# Recognising a helical patch on TsaQ1/TsaQ2 with a nanobody

A surface that mixes hydrocarbon with charge poses an awkward problem. Covering its nonpolar side chains is favourable, but doing so strips water from the charged groups beside them, which then need new partners. The IclR-ED domain of the HTH-type transcriptional regulator TsaQ1/TsaQ2 from Comamonas testosteroni presented such a site, on helices where valine, isoleucine and tryptophan lay among arginines and glutamates.

Target sequence: LQRIARPHMEALSQRFGLTVTMGTRDRLSVVLLEVCRPPSLAQLVVNFDAGTHMPLSQTALGLASLVNSPVKDREQVIEGLRKQLGDQWVEARNRIERAHQEHERYGYIVSQRSLGRDVSGVAVGMVPMGSNTPYVFHMAGPSNQMPLSLMRSDMGPALKQMVQDIQAEMRA

Starting binder, a 115-residue nanobody (VHH): QLQLVESGGGLVQAGGSMRLSCAASRNIGDLSMGWHRQAPGKQRELVAKIGYSYTIYADSVKGRFTISRDNTKNTVYLQMNSLKVEDTAVYYCAAFDVVTLKTYWGQGTQVTVSS

Here is the predicted structure of the unmutated complex.
């Protein structure tokens, strides 16, 4: 997967000047497996490194992992999130519901001004043939470079198309 | 498997009141539940939604409709006051389950408001 995905991720990162990542769920977070950064030094303020753990319920990346998980895995994760979040579980449940609606309507999920109000992102999940584990692809950067209008018109559709191209190449 | 059964619809005069009930086949405490309606020739629209700590109302029904729930009876209610002819529709109970990512719908109950 990573060998096929990396060239696509690099091209998309260069096209938009944004960080493009691939990750998978580890317990109650998403661990980043591949990170493609643009040559611009401006992106160093938003550091996504391989091995970084991202929260499931607060980012497009985490929400995309959850909505694309098999029911049995999602049941276990939700039980864990409910215990971890306590009174904050209601907000997480609402984010999951909204993320599912976005996934159904657009094929991608957006996150605005997350992680200290400076970072926005768009995410798409992919379940490889013969696997129960979803992988998630994410394009992220400073919020002033990712207004919702561009995420809907350009960034989301482009990320979705990249994932579709990766899936098609894996079948070939 | 979650089943929802609506009741309480029927014919009512404009300005009148009506209460809809939605009985669930399982515990509703961890569900996001609500009412939607579909008038002839129109798309289904949200009317009201109730969660743990919030309620949401469509602008067209604010101040006239009240959603409430009784977790001990696994039942959600929609109290509709000051009914208008424009409120005529089939009303559907809905519940969203974050584990299955499915919305479960009732069969609907007709509300007809006559002038």
């Amino acid at each position: 997967l990573q060998r096929i995905a990396r060239p696509h991720m690099e091209a998309l990162s260069q096209r938009f000047g944004l960080t493009v990542t691939m990750g998978t769920r580890d317990r109650l977070s998403v661990v980043l497996l591949e990170v493609c950064r643009p040559p611009s030094l401006a992106q160093l303020v938003v550091n996504f490194d391989a091995g970084t753990h991202m929260p499931l319920s607060q980012t497009a990346l985490g929400l995309a992992s959850l909505v694309n998980s098999p029911v049995k895995d999602r049941e276990q994760v939700i039980e864990g999130l409910r215990k971890q979040l306590g009174d904050q579980w209601v907000e997480a449940r609402n984010r999951i519901e909204r993320a599912h609606q976005e996934h159904e309507r657009y094929g991608y999920i957006v996150s605005q001004r997350s992680l200290g109000r400076d970072v926005s992102g768009v995410a798409v999940g992919m379940v490889p043939m013969g696997s129960n584990t979803p992988y998630v692809f994410h394009m992220a950067g400073p919020s002033n470079q990712m207004p919702l209008s561009l995420m809907r018109s350009d960034m989301g559709p482009a990320l979705k198309q990249m994932v579709q191209d990766i899936q098609a190449e894996m079948r070939a | 498997q979650l089943q929802l059964v609506e009741s309480g619809g029927g014919l009512v005069q404009a300005g009148g009141s009506m209460r809809l009930s939605c009985a669930a086949s399982r515990n509703i405490g961890d569900l996001s539940m609500g009412w939607h309606r579909q008038a002839p020739g129109k798309q289904r629209e949200l009317v009201a939604k109730i969660g743990y700590s919030y309620t949401i109302y469509a602008d067209s029904v604010k101040g006239r409709f009240t959603i409430s729930r009784d977790n001990t009876k696994n039942t959600v209610y929609l109290q509709m006051n000051s009914l208008k002819v424009e409120d005529t529709a089939v009303y559907y109970c809905a519940a969203f389950d974050v584990v299955t990512l499915k919305t479960y719908w009732g069969q609907g109950t007709q509300v007809t408001v006559s002038s």

Every structure and binding effect described here was predicted by computation rather than measured. Residues are numbered sequentially along each chain, not by an antibody scheme. Each round edited the current lead, meaning the best binder up to that point.

## CDR3 and the surroundings of target Glu97

Round 1 made the edit L101S in CDR3. The binder's Leu101 had rested against target Val67, Arg74 and His100, with its backbone hydrogen-bonded to His100. The variant was dropped, being predicted to bind far worse. No reliable pose emerged, suggesting that a small, polar serine could not replace the leucine's packing.

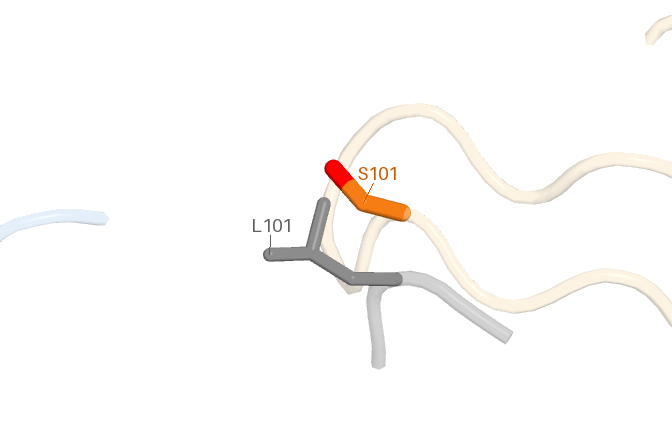
L101S with the earlier binder overlaid on the new pose, old side chain gray and new orange; target residues, blue in other close-ups, are too distant to appear. Dashes in these pictures mark polar contacts in a single prediction; some don't hold up in repeat predictions, and the text doesn't count them.

Round 2 combined S32Q, K49H and F96Y. All three original residues had met target Glu97: Ser32 by a hydrogen bond, Lys49 by a salt bridge, and Phe96 by packing that extended to target His100. Predicted affinity fell steeply relative to the current lead, and the complex became uncertain. Histidine, shorter than lysine and mostly neutral, may have forfeited the salt bridge, though no edit was tested alone.

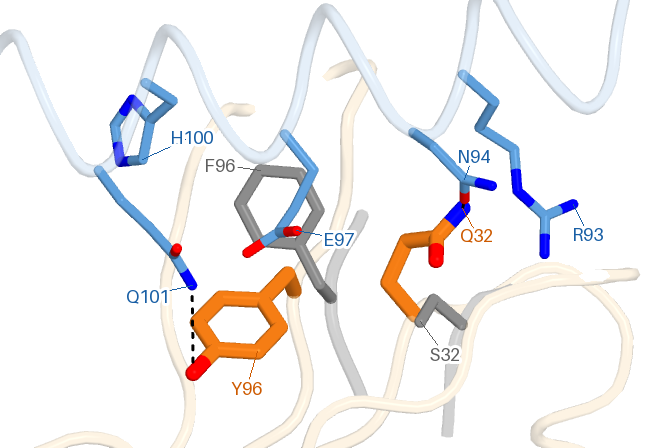
F96Y and S32Q beside target Arg93, Glu97 and His100.

Round 3 introduced G51D, F96W, V99D and L101D. Binder Gly51 had grazed target Arg93, while Phe96 and Leu101 shared target His100. Binder Val99 had covered target Glu75 and Ile78, its backbone bonded to Arg74. With these edits in place, the binder was predicted to underperform the current lead badly. It found no dependable pose, perhaps because aspartates are costly to bury where hydrocarbon once packed.

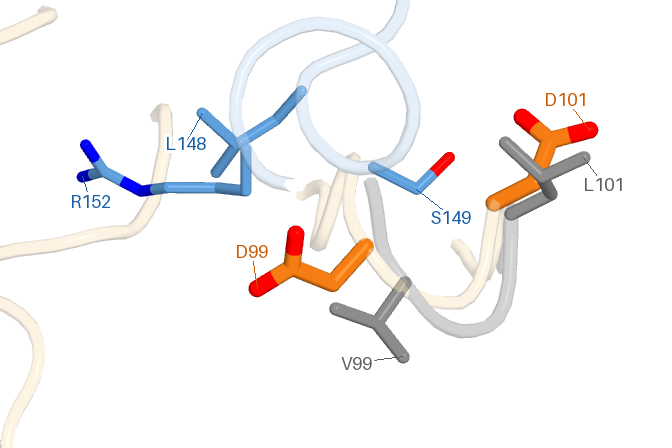
V99D and L101D near target Leu148, Ser149 and Arg152, with the earlier binder overlaid.

## CDR2 and the nonpolar patch around target Ile96

Round 4 tried M33V, S53D and Y54F. Binder Met33 had made no lasting contact, Ser53 had brushed target Val90, and Tyr54 had lain against target Val90 and Asn94, hydrogen-bonding to the latter. Computed affinity improved slightly, and the variant became the current lead. Asp53 now bonded to Asn94, which Phe54 scarcely reached, and Val33 stayed out of the interface. The carboxylate may have compensated for the lost hydroxyl, but the contributions could not be separated.

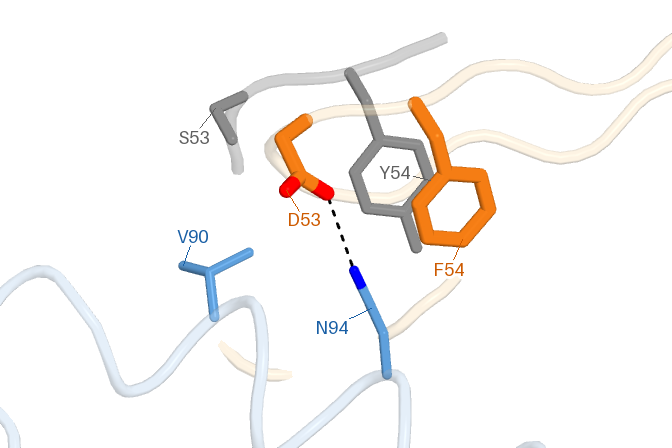
Y54F and S53D beside target Val90 and Asn94.

Round 5 made V98Q alone, replacing a valine that had nestled against target Ile78, Arg93 and Ile96. Judged against the current lead, the edit conferred much weaker predicted binding, with no trustworthy pose. The likely reason was that glutamine brought a polar amide to a largely hydrocarbon surface with little to satisfy it.

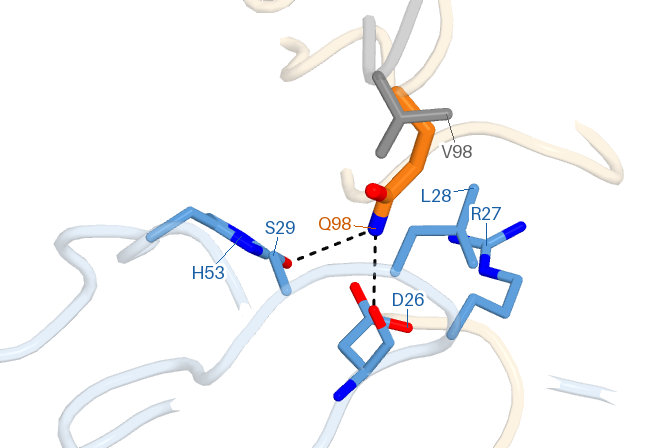
V98Q near target Asp26, Arg27 and His53, with the earlier binder overlaid.

Round 6 joined L31V, D53S, V99D and L101T. Binder Leu31 had skimmed target Arg93, Asp53 had bonded to target Asn94, and Val99 and Leu101 had both engaged target Arg74. For the modelled complex, this was a strongly affinity-reducing change, and its contacts were unresolved. Since the starting design had tolerated Ser53, suspicion fell more on the polar replacements in CDR3.

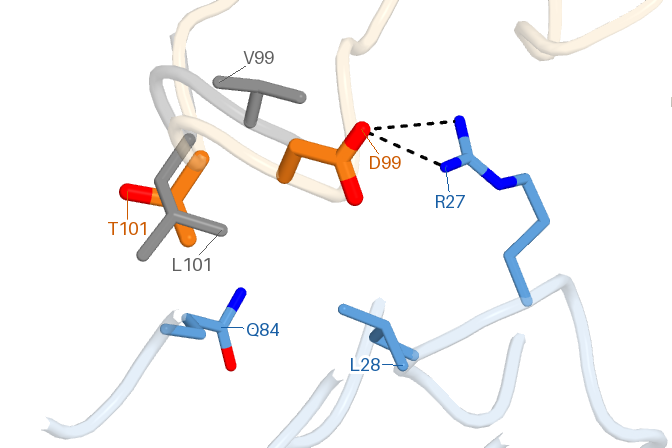
V99D and L101T near target Arg27, Leu28 and Gln84, with the earlier binder overlaid.

## The helix face from target Trp89 to Gln101

Round 7 brought S32I, G51N, V98L and T103Y. Binder Ser32 had bonded to target Glu97, and Val98 had covered target Ile78, Arg93 and Ile96; Gly51 and Thr103 had lacked steady partners. The variant was predicted to bind better and was kept as the current lead.

Ile32 now lay against target Arg93 and Glu97, and Leu98 against target Trp89, Arg93 and Ile96. Asn51 hydrogen-bonded to the target's Val90 backbone, Arg93 and Asn94, while Tyr103 bonded to target Glu97 and Gln101. The binder's unedited Tyr52 gained hydrogen bonds to Trp89 and Arg93, although its Asp30 lost a salt bridge to target Arg82 and its Val99 left target Ile78. The larger side chains plausibly covered more of the helix while supplying partners for its polar groups, but none could be credited individually.

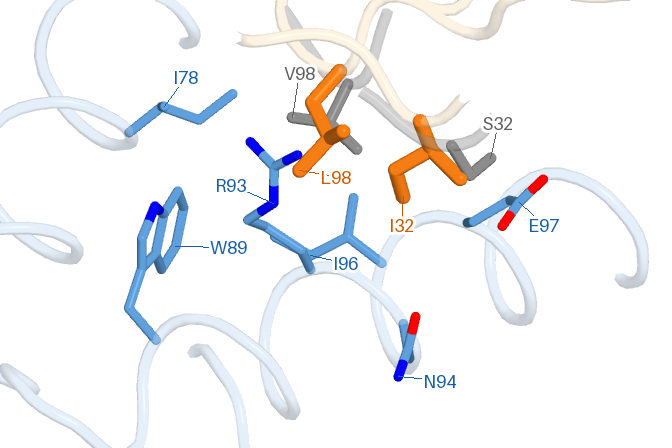
V98L and S32I among target Ile78, Trp89, Arg93, Ile96 and Glu97.

Round 8 tested I32E, K49R, N51D and Y103H. Binder Ile32, Lys49 and Tyr103 had converged on target Glu97, while Asn51 bonded to target Val90, Arg93 and Asn94. Against the current lead, computed affinity decreased sharply, leaving no credible pose. New carboxylates near Glu97 may have been repelled, and aspartate lacks the hydrogen-bond donor of asparagine's side chain.

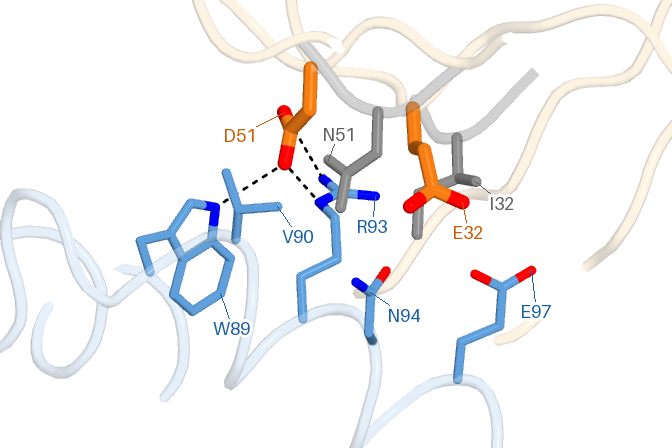
N51D and I32E beside target Val90, Arg93, Asn94 and Glu97.

Round 9 applied D30E, N51W, Y52E and V99Q. Binder Asp30, Asn51 and Tyr52 had all hydrogen-bonded to target Arg93, with Tyr52 also covering target Trp89 and Val90; Val99 had leaned on target Glu75. So edited, the binder was expected to fall far short of the current lead. Its placement was uncertain, possibly because tryptophan crowded the space of a compact amide while glutamate removed the neighbouring aromatic packing.

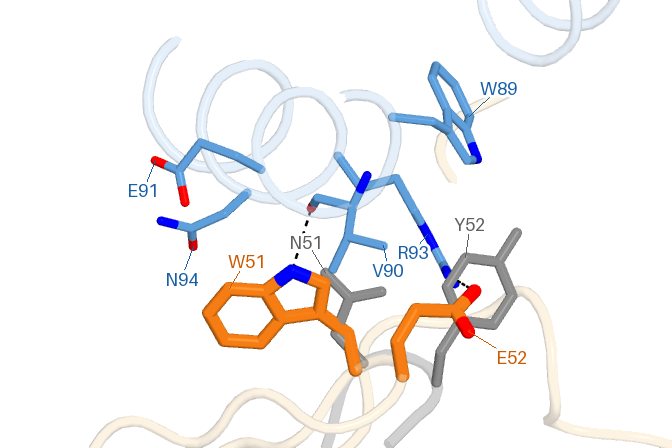
N51W and Y52E beside target Trp89, Val90, Glu91 and Arg93.

## CDR3 between target Trp89 and His100

Round 10 comprised F96K, L98Y and T100D. Binder Phe96 had packed against target Glu97 and His100, and Leu98 against target Trp89, Arg93 and Ile96, while Thr100 only brushed target Arg74. Predicted affinity was greatly diminished versus the current lead. No convincing complex formed; lysine may have been a poor substitute for a flat ring, and tyrosine too bulky for the leucine's place.

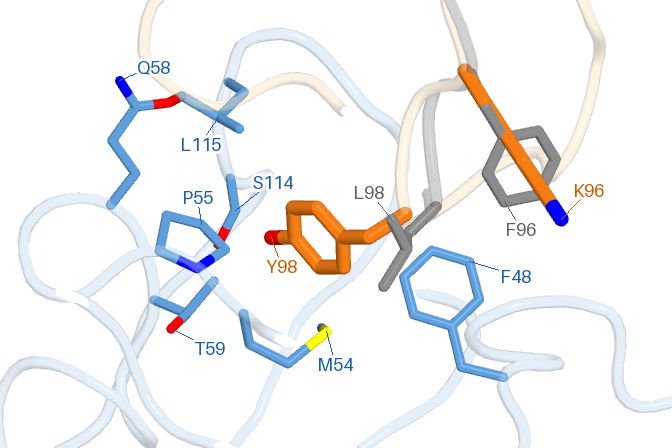
L98Y and F96K near target Phe48, Met54 and Pro55, with the earlier binder overlaid.

Round 11 made Y52I, F96K, L98S and Y103I. Binder Tyr52 and Leu98 had shared target Trp89 and Arg93, and Phe96 and Tyr103 had shared target Glu97. Compared with the current lead, the set conferred far poorer modelled binding and no firm pose. Removing the aromatic rings and shrinking Leu98 probably sacrificed packing and hydrogen bonds together.

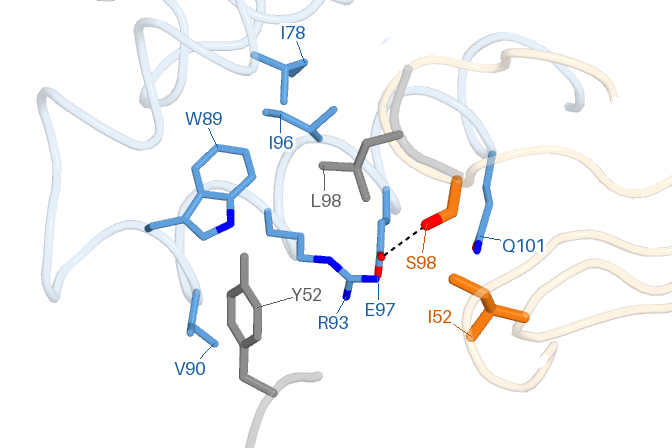
L98S and Y52I among target Ile78, Trp89, Val90 and Arg93.

Round 12 combined Y52D, L98W, L101W and Y103N. Binder Tyr52 and Leu98 had covered target Trp89, Leu101 had met target Val67, Arg74 and His100, and Tyr103 had bonded to target Glu97 and Gln101. The change was computed to be severely affinity-reducing, with the geometry left in doubt. Tryptophans may have overfilled the leucine sites, although losing the tyrosines could equally have been responsible.

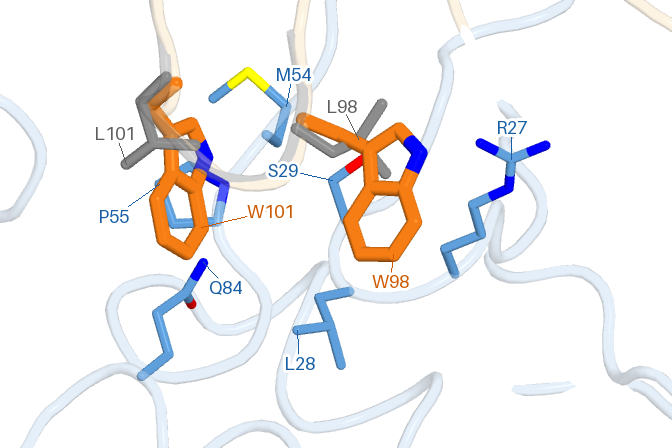
L98W and L101W near target Arg27, Leu28 and Met54, with the earlier binder overlaid.

## CDR1 at target Arg93, and the rim

Round 13 introduced D30W, L98V and Y103K. The binder's Asp30 backbone and Leu98 side chain had both engaged target Arg93, while its Tyr103 bridged target Glu97 and Gln101. The variant was discarded, with much worse predicted binding and no settled pose. Valine had served at position 98 in earlier leads, so the other edits seemed the likelier causes.

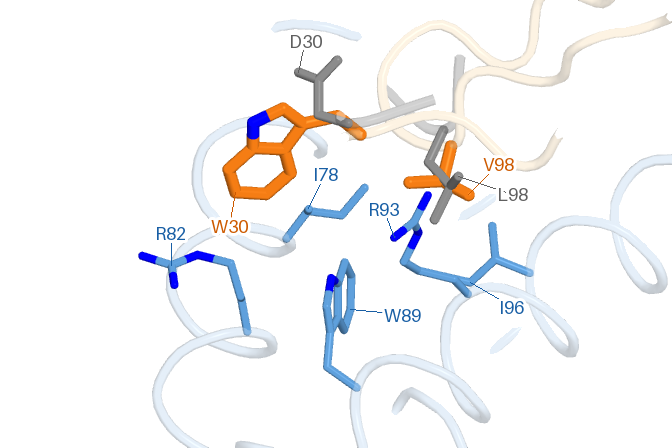
L98V and D30W among target Ile78, Arg82, Trp89 and Arg93.

Round 14 made the single edit L31Y, at a leucine that had only glanced off target Arg93. Predicted affinity increased slightly over the current lead, which this variant replaced. Tyr31 formed a hydrogen bond to Arg93 through its backbone, so the ring may have helped indirectly by adjusting how CDR1 sat.

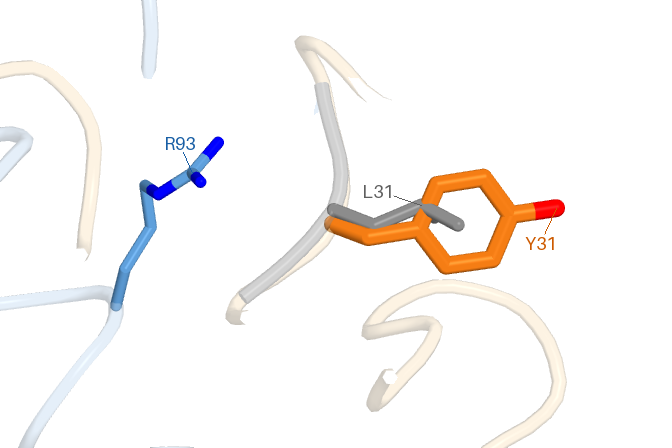
L31Y beside target Arg93.

Round 15 tried D53G, F54G and T100P. By then binder Asp53 had no persistent contact, Phe54 rested on target Val90, and Thr100 grazed target Val71 and Arg74. With these edits, the binder was predicted to underperform the current lead, and was set aside. Neither glycine held the target, Pro100 remained marginal, and Tyr31 lost its backbone bond. Binder Asn51 gained packing against target Val90, and Leu98 reached target Arg74 and Ile78, but the missing ring and a floppier CDR2 may have outweighed those gains.

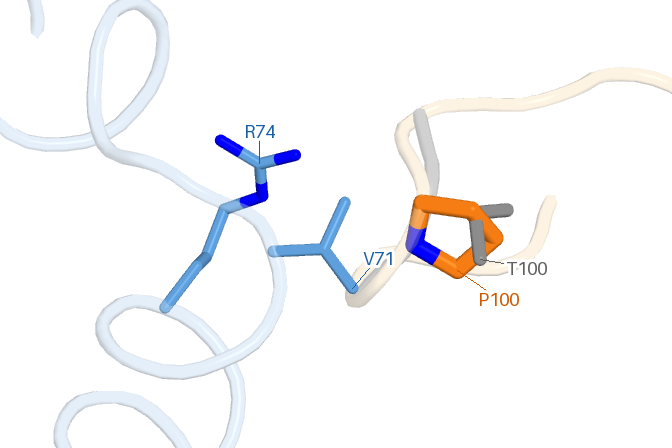
T100P beside target Val71 and Arg74.

## Binder Phe96 and its neighbours

Round 16 brought K49H, F54I, F96N and L101T. Binder Lys49 had paired with target Glu97, Phe54 had touched target Val90, and Phe96 and Leu101 had both lain against target His100. Modelled affinity dropped far below that of the current lead. Without a reliable pose, weakened charge pairing and lost cover over His100 were only plausible explanations.

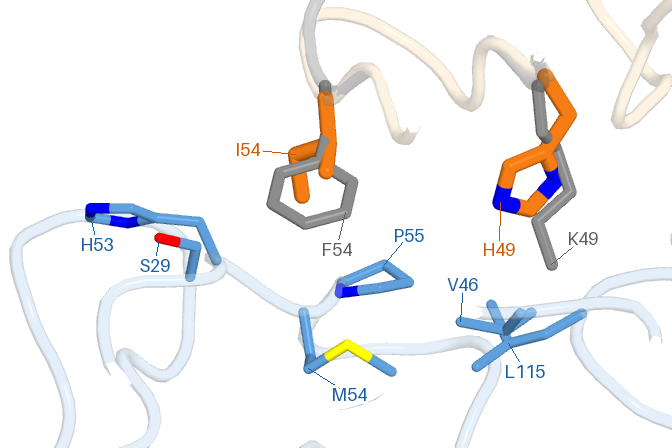
F54I and K49H near target Val46, His53 and Met54, with the earlier binder overlaid.

Round 17 applied I32E, F96R and L98D to nonpolar residues that had together covered target Trp89, Arg93, Ile96, Glu97 and His100. Judged against the current lead, the edits conferred far weaker computed binding, and no clear arrangement emerged. Although the target offered opposite charges, pairing with them presumably could not repay the lost packing and the cost of shedding water.

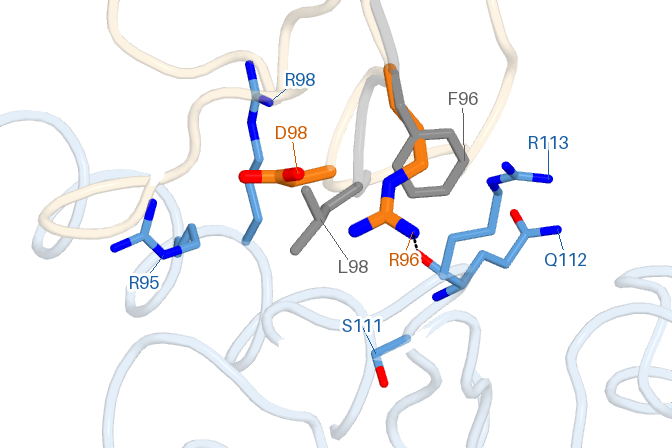
L98D and F96R near target Arg95, Arg98 and Arg113, with the earlier binder overlaid.

Round 18 tested N51Y, F96N, V99W and Y103N. Binder Asn51 had bonded to target Val90, Arg93 and Asn94, Phe96 and Tyr103 had met target Glu97, and Val99 had engaged target Arg74 and Glu75. For the predicted complex, this was a heavily affinity-reducing change. The pose was too uncertain to explain it, though each edit substantially altered the size of a contacting side chain.

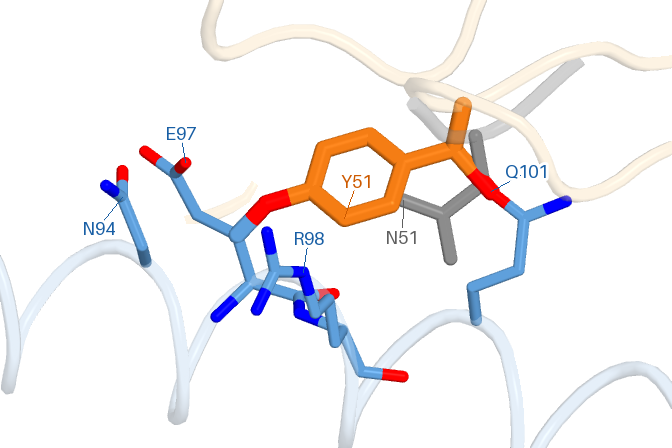
N51Y near target Asn94, Glu97, Arg98 and Gln101, with the earlier binder overlaid.

## What the site asked of a binder

The best design came from round 14 and carried L31Y, S32I, M33V, G51N, S53D, Y54F, V98L and T103Y. It was predicted to bind far better than the starting nanobody, with moderate confidence in the modelled interface.

Final sequence: QLQLVESGGGLVQAGGSMRLSCAASRNIGDYIVGWHRQAPGKQRELVAKINYDFTIYADSVKGRFTISRDNTKNTVYLQMNSLKVEDTAVYYCAAFDLVTLKYYWGQGTQVTVSS

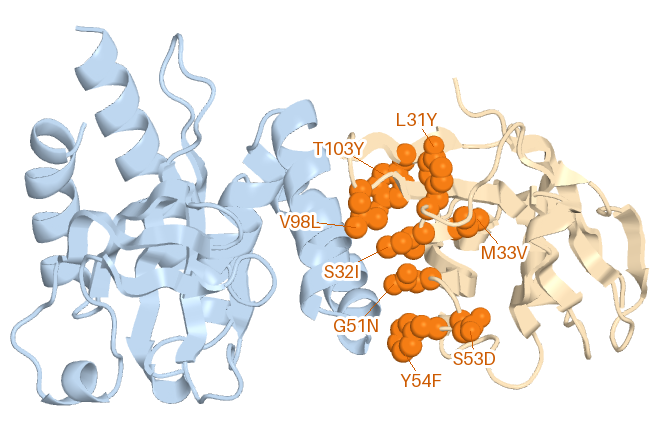
The whole final complex, target pale blue and binder pale orange, with side chains that differ from the start as orange spheres.

The predictions favoured medium-sized aliphatic side chains in CDR3: leucine, or earlier valine, at binder position 98 against target Arg93 and Ile96, and leucine at 101 against target Val67, Arg74 and His100. This evidence was the cleanest, since a single polar edit at either position caused a large predicted loss.

The other preferences rested mostly on grouped edits. Around target Glu97, the models favoured a positive charge from binder Lys49, nonpolar cover from Ile32 and Phe96, and a hydrogen-bonding ring from Tyr103. Along target Trp89 to Asn94, they favoured a compact amide at binder position 51 and tyrosine at 52, supported by the ring of Phe54 and backbone bonds from Asp30 and Tyr31. A small nonpolar residue, binder Val99, suited target Arg74 and Glu75.

The predictions disfavoured combinations that put charges at the packing positions, removed the contacting aromatic rings, or placed bulky rings at binder positions 51, 98, 99 or 101. Even the target's charged residues were best treated as surfaces to be covered closely, with polar partners placed where they could reach.